The target is a TonB C-terminal domain-containing protein from Prevotella lacticifex.

Target sequence: MDIAATGSLLYDDDHVEIQPSYPGGVDAFRSTLYKMLKESYTNIISETETIEVTIVIEKDGTASNINVDCRNKGWIPYVIKAIKAMPKWNPGLNSDYDPVRVKYEIGNIIG

Starting minibinder sequence: QNEEAVSLFLQIFFENYPGFPGDSEALRQAIREAFQNPEVQAFFREYGLDHFLDEIQELIDLLDENQDDNNQVQQYLRELLAALEEFRELLEQQ

All structures and effects on binding described here are computed rather than measured.

The first trial introduces Leu8Glu into helix 1 of the starting design, the initial baseline, where Leu8 rests against target Ile44. The variant is predicted to be about as good a binder as the baseline, which is retained. Glu8 leaves Ile44 and only grazes target Asn43, suggesting that the hydrophobic contact is dispensable.

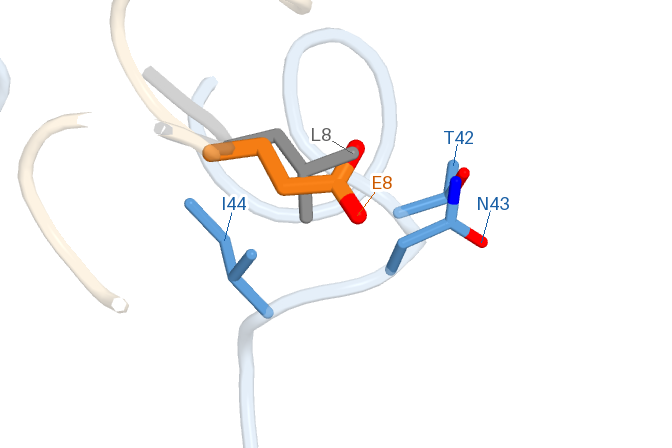
Leu8Glu near target Thr42, Asn43 and Ile44, with the old side chain in gray, the new one in orange and target residues in blue. These views use one predicted model apiece and draw its polar contacts as dashes; a bond that most other predictions lack is treated as absent in the text.

Ile12Pro replaces a helix 1 residue that has no persistent target contact. Its predicted effect on binding is unfavorable. Pro12 likewise makes no lasting contact, but binder Ser7, Gln11 and Glu15 lose interactions with target Tyr78, Asn72 and Arg71, respectively. Proline cannot donate a backbone hydrogen bond and probably distorts the helix carrying these residues.

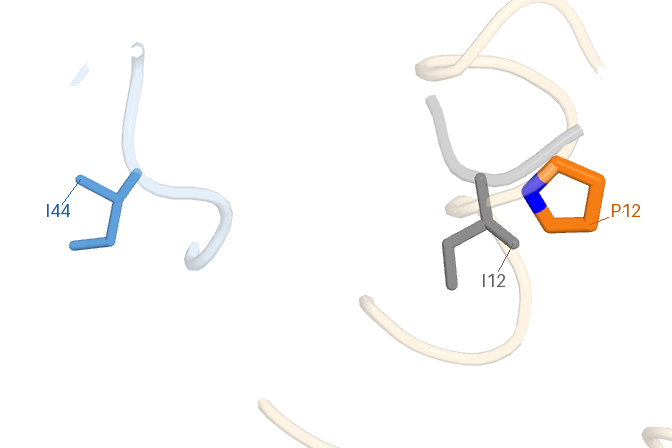
Ile12Pro with target Ile44.

Val73Gln alters helix 5, where the valine lies against target Lys73, Ile76 and Pro77. The mutation is predicted to reduce affinity. Gln73 retains only Ile76, so a compact nonpolar side chain appears to fit this surface better than a flexible amide.

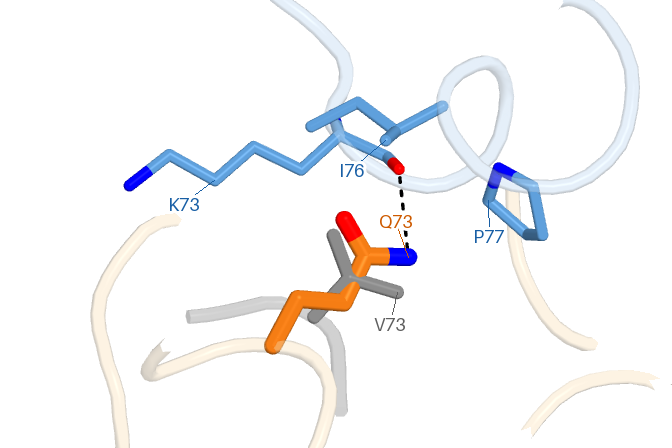
Val73Gln with target Lys73, Ile76 and Pro77.

Phe14Gln removes a helix 1 ring that covers target Lys73 and Gly74. The variant is predicted to bind worse than the baseline. Gln14 hydrogen-bonds to the Lys73 backbone, while binder Ser7, Leu10 and Gln11 lose contacts with target Tyr41, Tyr78 and Asn72, respectively. The new bond apparently cannot replace the ring in seating the helix.

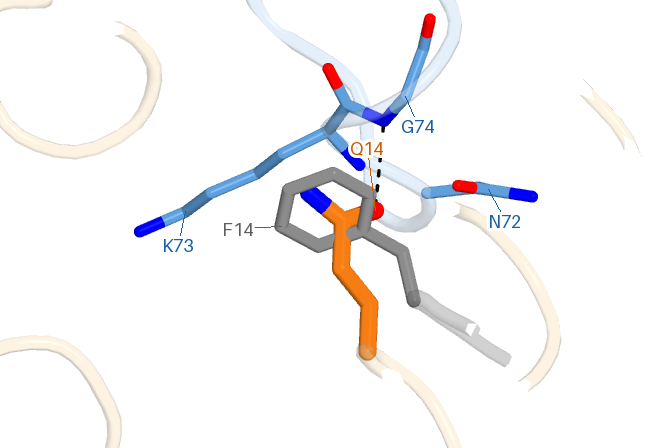
Phe14Gln with target Asn72, Lys73 and Gly74.

Phe14Tyr adds a hydroxyl to the same ring over target Lys73 and Gly74. The predicted effect is neutral, and the baseline stands. Tyr14 meets target Asn72 in a shifted pose, with binder Val6 replacing Ser7 against target Tyr41 and Tyr78, and binder Glu3 losing its salt bridge to target Lys81. Together with the glutamine result, this suggests that an aromatic ring matters here.

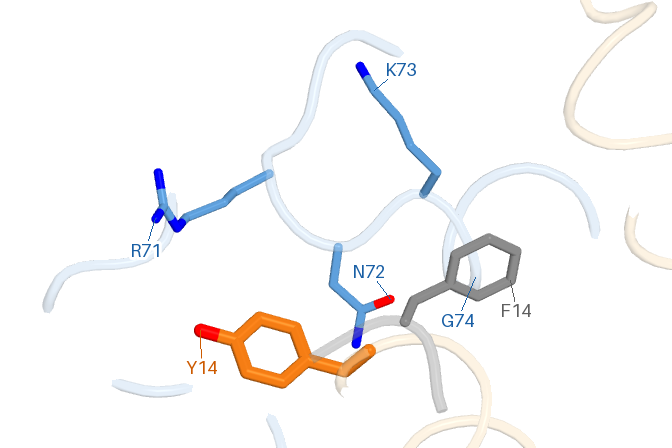
Phe14Tyr with target Arg71, Asn72, Lys73 and Gly74.

Leu59Ala shortens a helix 4 side chain that contacts target Pro77 and Tyr78. The mutation is predicted to reduce affinity sharply. Ala59 reaches only Pro77, and the bonds from binder Gln11 and Glu15 to target Asn72 and Arg71 disappear. Leucine's bulk probably fills space against both target rings and steadies the wider interface.

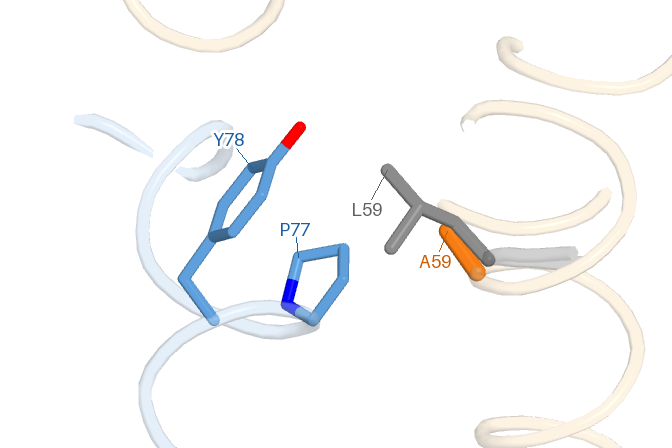
Leu59Ala with target Pro77 and Tyr78.

Leu8Tyr places an aromatic residue at the helix 1 position touching target Ile44. The variant is expected to bind about as well as the baseline and is not adopted. Tyr8 preserves the contact, but since glutamate loses it with a similar outcome, this position seems to contribute little.

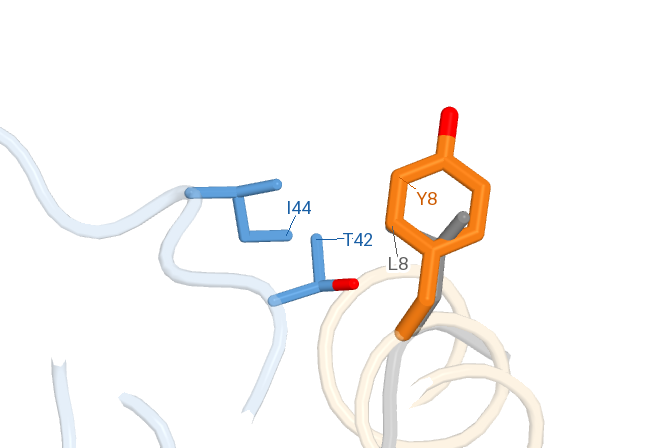
Leu8Tyr with target Thr42 and Ile44.

Ser7Phe enlarges a helix 1 residue that touches target Tyr41 and Tyr78 and forms a backbone hydrogen bond with the latter. The prediction for binding is favorable, and the variant becomes the baseline. Phe7 contacts both tyrosines and also target Trp75, while binder Asp68 gains contact with target Asn65. The ring likely fills an aromatic site that serine leaves partly empty.

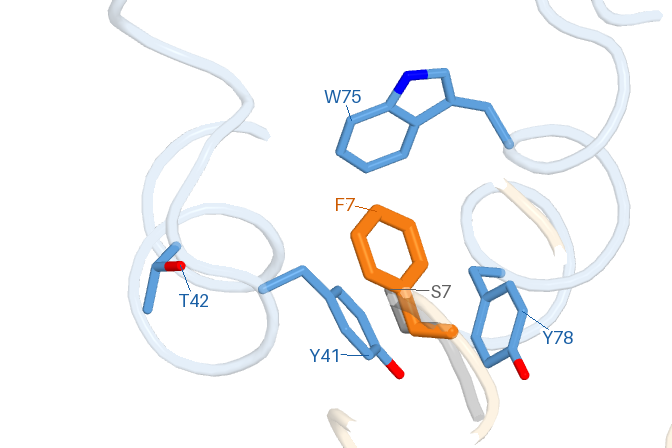
Ser7Phe with target Tyr41, Thr42, Trp75 and Tyr78.

Gln67Leu changes a residue in the loop after helix 4 that makes a backbone hydrogen bond with target Asn65. The mutation is predicted to be affinity-neutral and is not carried forward. Leu67 keeps the bond, consistent with an interaction that does not depend on its side chain.

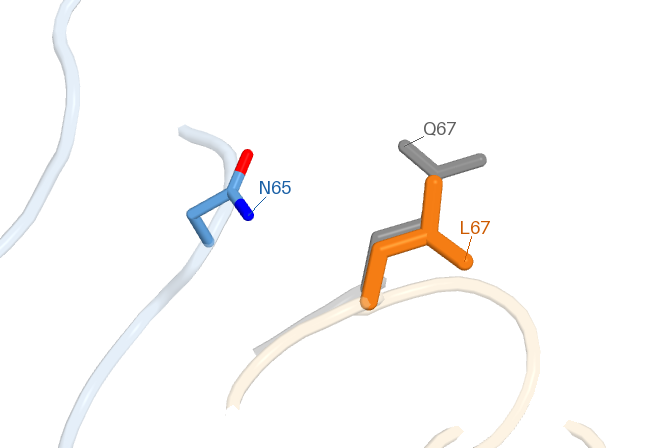
Gln67Leu with target Asn65.

Glu15Asp shortens a helix 1 side chain that forms a salt bridge with target Arg71 and a hydrogen bond with target Asn72. Predicted binding roughly matches the baseline, so glutamate stays. Asp15 keeps only the salt bridge, suggesting that the hydrogen bond adds little and that either acid can reach the arginine.

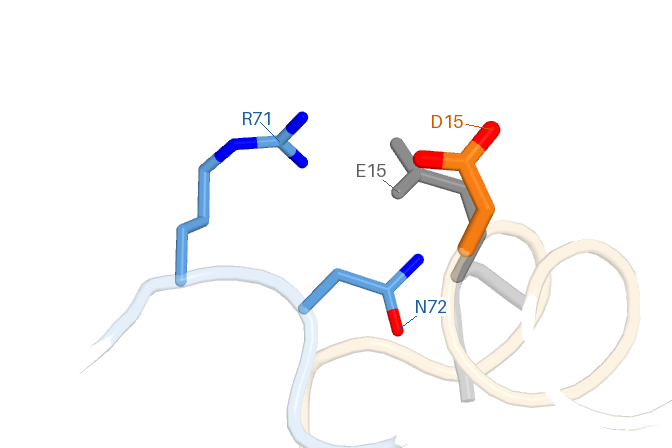
Glu15Asp with target Arg71 and Asn72.

Asn70Phe replaces a polar loop residue lying against target Ile76. The computed effect on binding is favorable, and the mutation joins Ser7Phe in the baseline. Phe70 itself only brushes target Asn67, but binder Val73 and Tyr76 gain contacts with target Ile76 and Lys73, respectively. Binder Gln11 loses a hydrogen bond to target Trp75, and binder Asp68 loses contact with target Asn65. The benefit may be indirect, arising from better seating of helix 5.

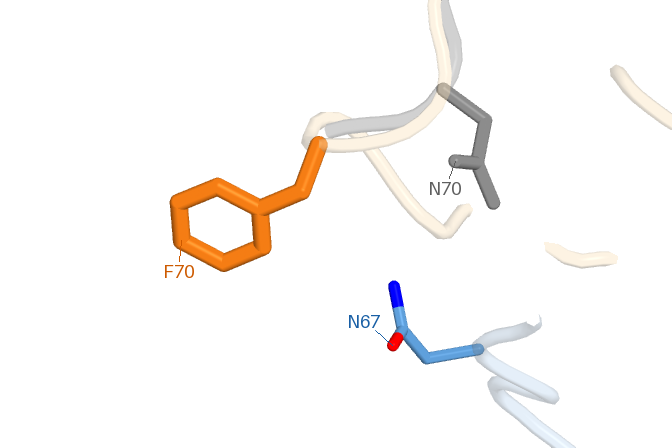
Asn70Phe with target Asn67, the old binder superimposed on the new pose.

Asn71Asp puts a negative charge on the next loop residue, which touches target Ile76. The mutation is predicted to lower affinity greatly. Asp71 has no stable target contact, the pose shifts, and binder Val73 and Tyr76 lose their contacts with the target's Lys73 and Ile76 surface. A carboxylate is probably harder to accommodate beside isoleucine than a neutral amide, because it is more costly to remove from water.

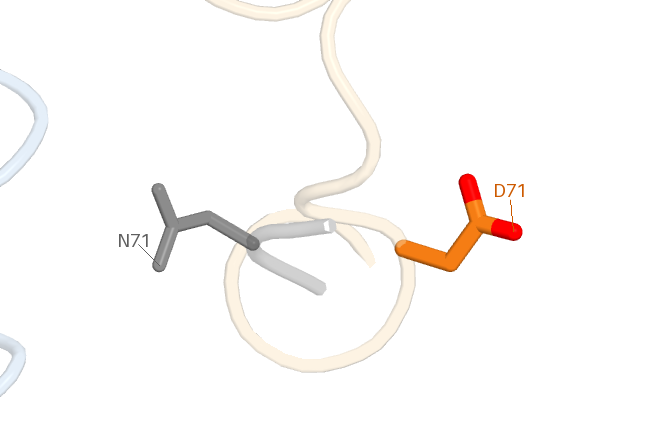
Asn71Asp, with the old binder superimposed on the new pose and no target residue near enough to draw.

Leu59Asp introduces an acid where helix 4 meets target Pro77 and Tyr78. The variant is predicted to be a far worse binder than the baseline. It cannot be placed reliably on the target, so its contacts are unknown. As with alanine, loss of hydrophobic bulk is a likely cause, here perhaps compounded by burial of a charge.

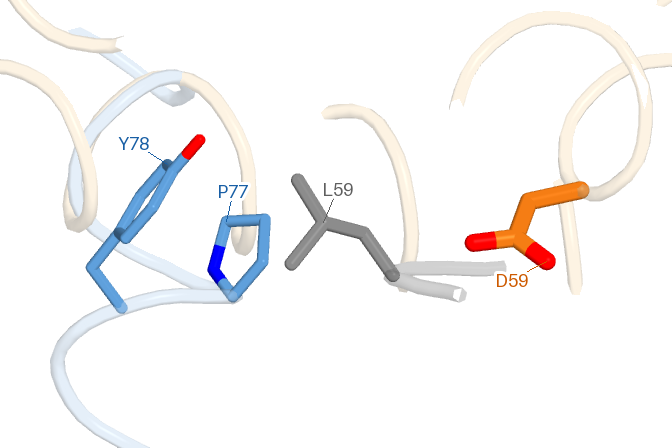
Leu59Asp overlaid on the baseline pose, with target Pro77 and Tyr78.

Phe43Leu alters a helix 3 residue with no consistent target contact. The prediction for binding is strongly unfavorable. No dependable bound arrangement emerges, and interface contacts do not explain the result. Phe43 may support the binder's own fold.

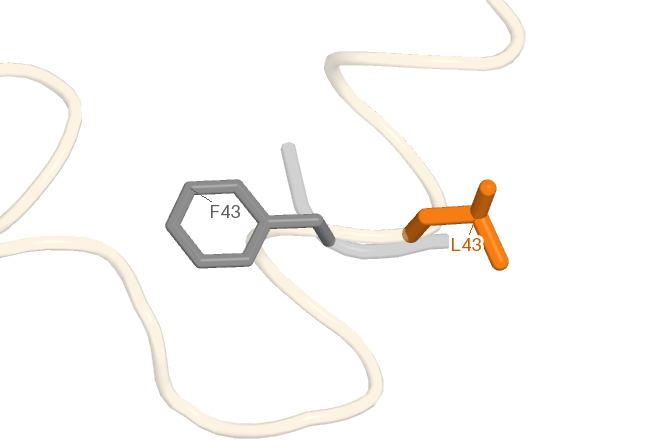
Phe43Leu overlaid on the baseline pose, with no target residue near enough to draw.

Phe70Tyr adds a hydroxyl to the loop ring that lightly contacts target Asn67. The mutation is predicted to cause a large drop in affinity. Tyr70 hydrogen-bonds to the backbone of target Ile66 and Val68 and lies against target Ile76 and Ile80. Meanwhile, binder Asp68, Val73 and Tyr76 lose packing against target Asn67, Ile76 and Lys73, respectively. The tyrosine seems to gain its contacts at the expense of more useful ones nearby.

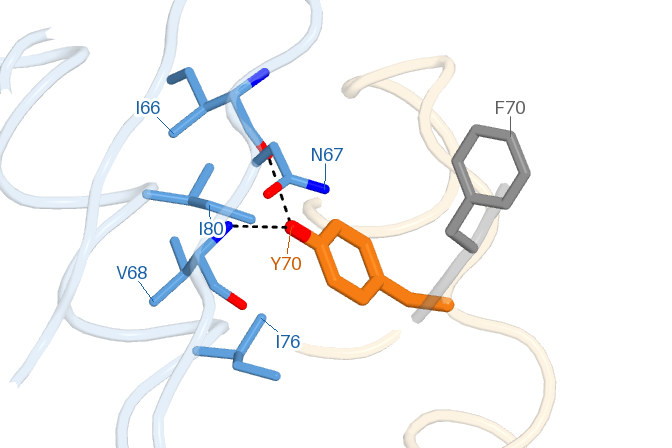
Phe70Tyr with target Ile66, Asn67, Val68, Ile76 and Ile80, the old binder superimposed on the new pose.

Glu4Pro lies early in helix 1, where the glutamate only skims target Ser40, Tyr41 and Asn43. Its computed effect on binding is strongly unfavorable. Pro4 contacts target Tyr41, binder Phe70 settles against target Ile66, Asn67 and Val68, and binder Tyr76 leaves target Lys73. Proline may disturb helix 1, and the distant rearrangement resembles that of Phe70Tyr, but the cause is uncertain.

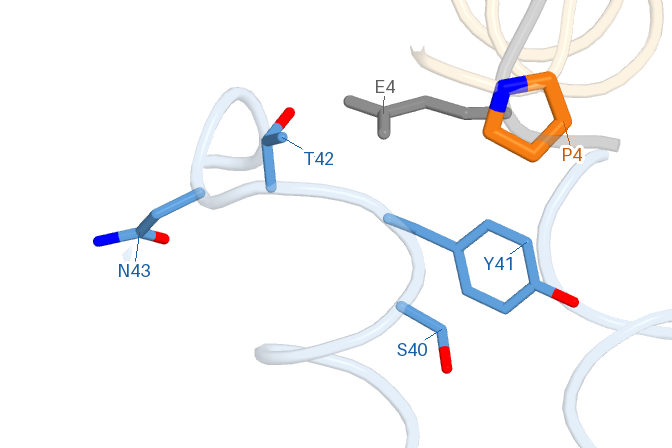
Glu4Pro with target Ser40, Tyr41, Thr42 and Asn43.

Asn66Phe replaces a helix 4 residue that hydrogen-bonds to the backbone of target Asn65 and Ile66 and fits against both of them and target Ile80. The variant is predicted to bind far worse than the baseline. Its placement is too uncertain to assign contacts. Phenylalanine cannot reproduce the amide's hydrogen bonds and may be too bulky for the site.

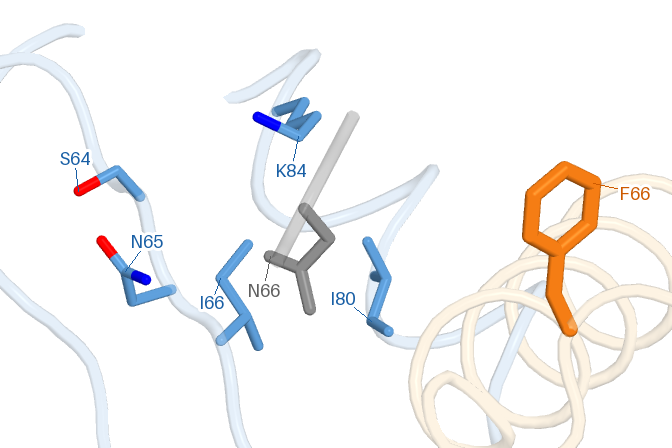
Asn66Phe overlaid on the baseline pose, with target Ser64, Asn65, Ile66, Ile80 and Lys84.

The best design is Ser7Phe/Asn70Phe, which has a confidently modelled interface and is predicted to bind better than the starting design.

Final sequence: QNEEAVFLFLQIFFENYPGFPGDSEALRQAIREAFQNPEVQAFFREYGLDHFLDEIQELIDLLDENQDDFNQVQQYLRELLAALEEFRELLEQQ

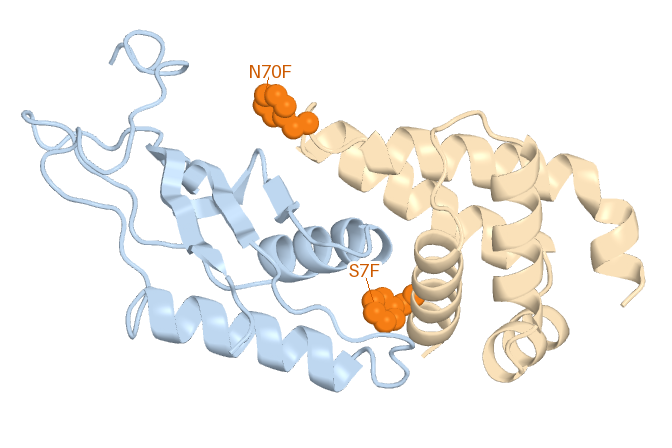
The final complex, with the target in pale blue, the binder in pale orange and the Ser7Phe/Asn70Phe side chains as orange spheres.

The predictions favor a binder that covers the target helix around Trp75, Ile76, Pro77 and Tyr78 with nonpolar side chains. On the binder, this means phenylalanine at position 7, an aromatic ring at 14, leucine's bulk at 59 and a compact hydrophobic residue at 73. Neutral amides are favored at 66, for bonding to the target backbone, and at 71, beside target Ile76. Phenylalanine is preferred at 70, possibly because it helps helix 5 engage the target. Positions 8 and 67 tolerate the substitutions tried, and either acid serves at 15.

The predictions disfavor proline in helix 1, negative charge at 59 or 71, alanine at 59, glutamine at 14 or 73, a bulky ring at 66 and tyrosine at 70. They also favor keeping binder Phe43, even though it lies outside the modelled interface.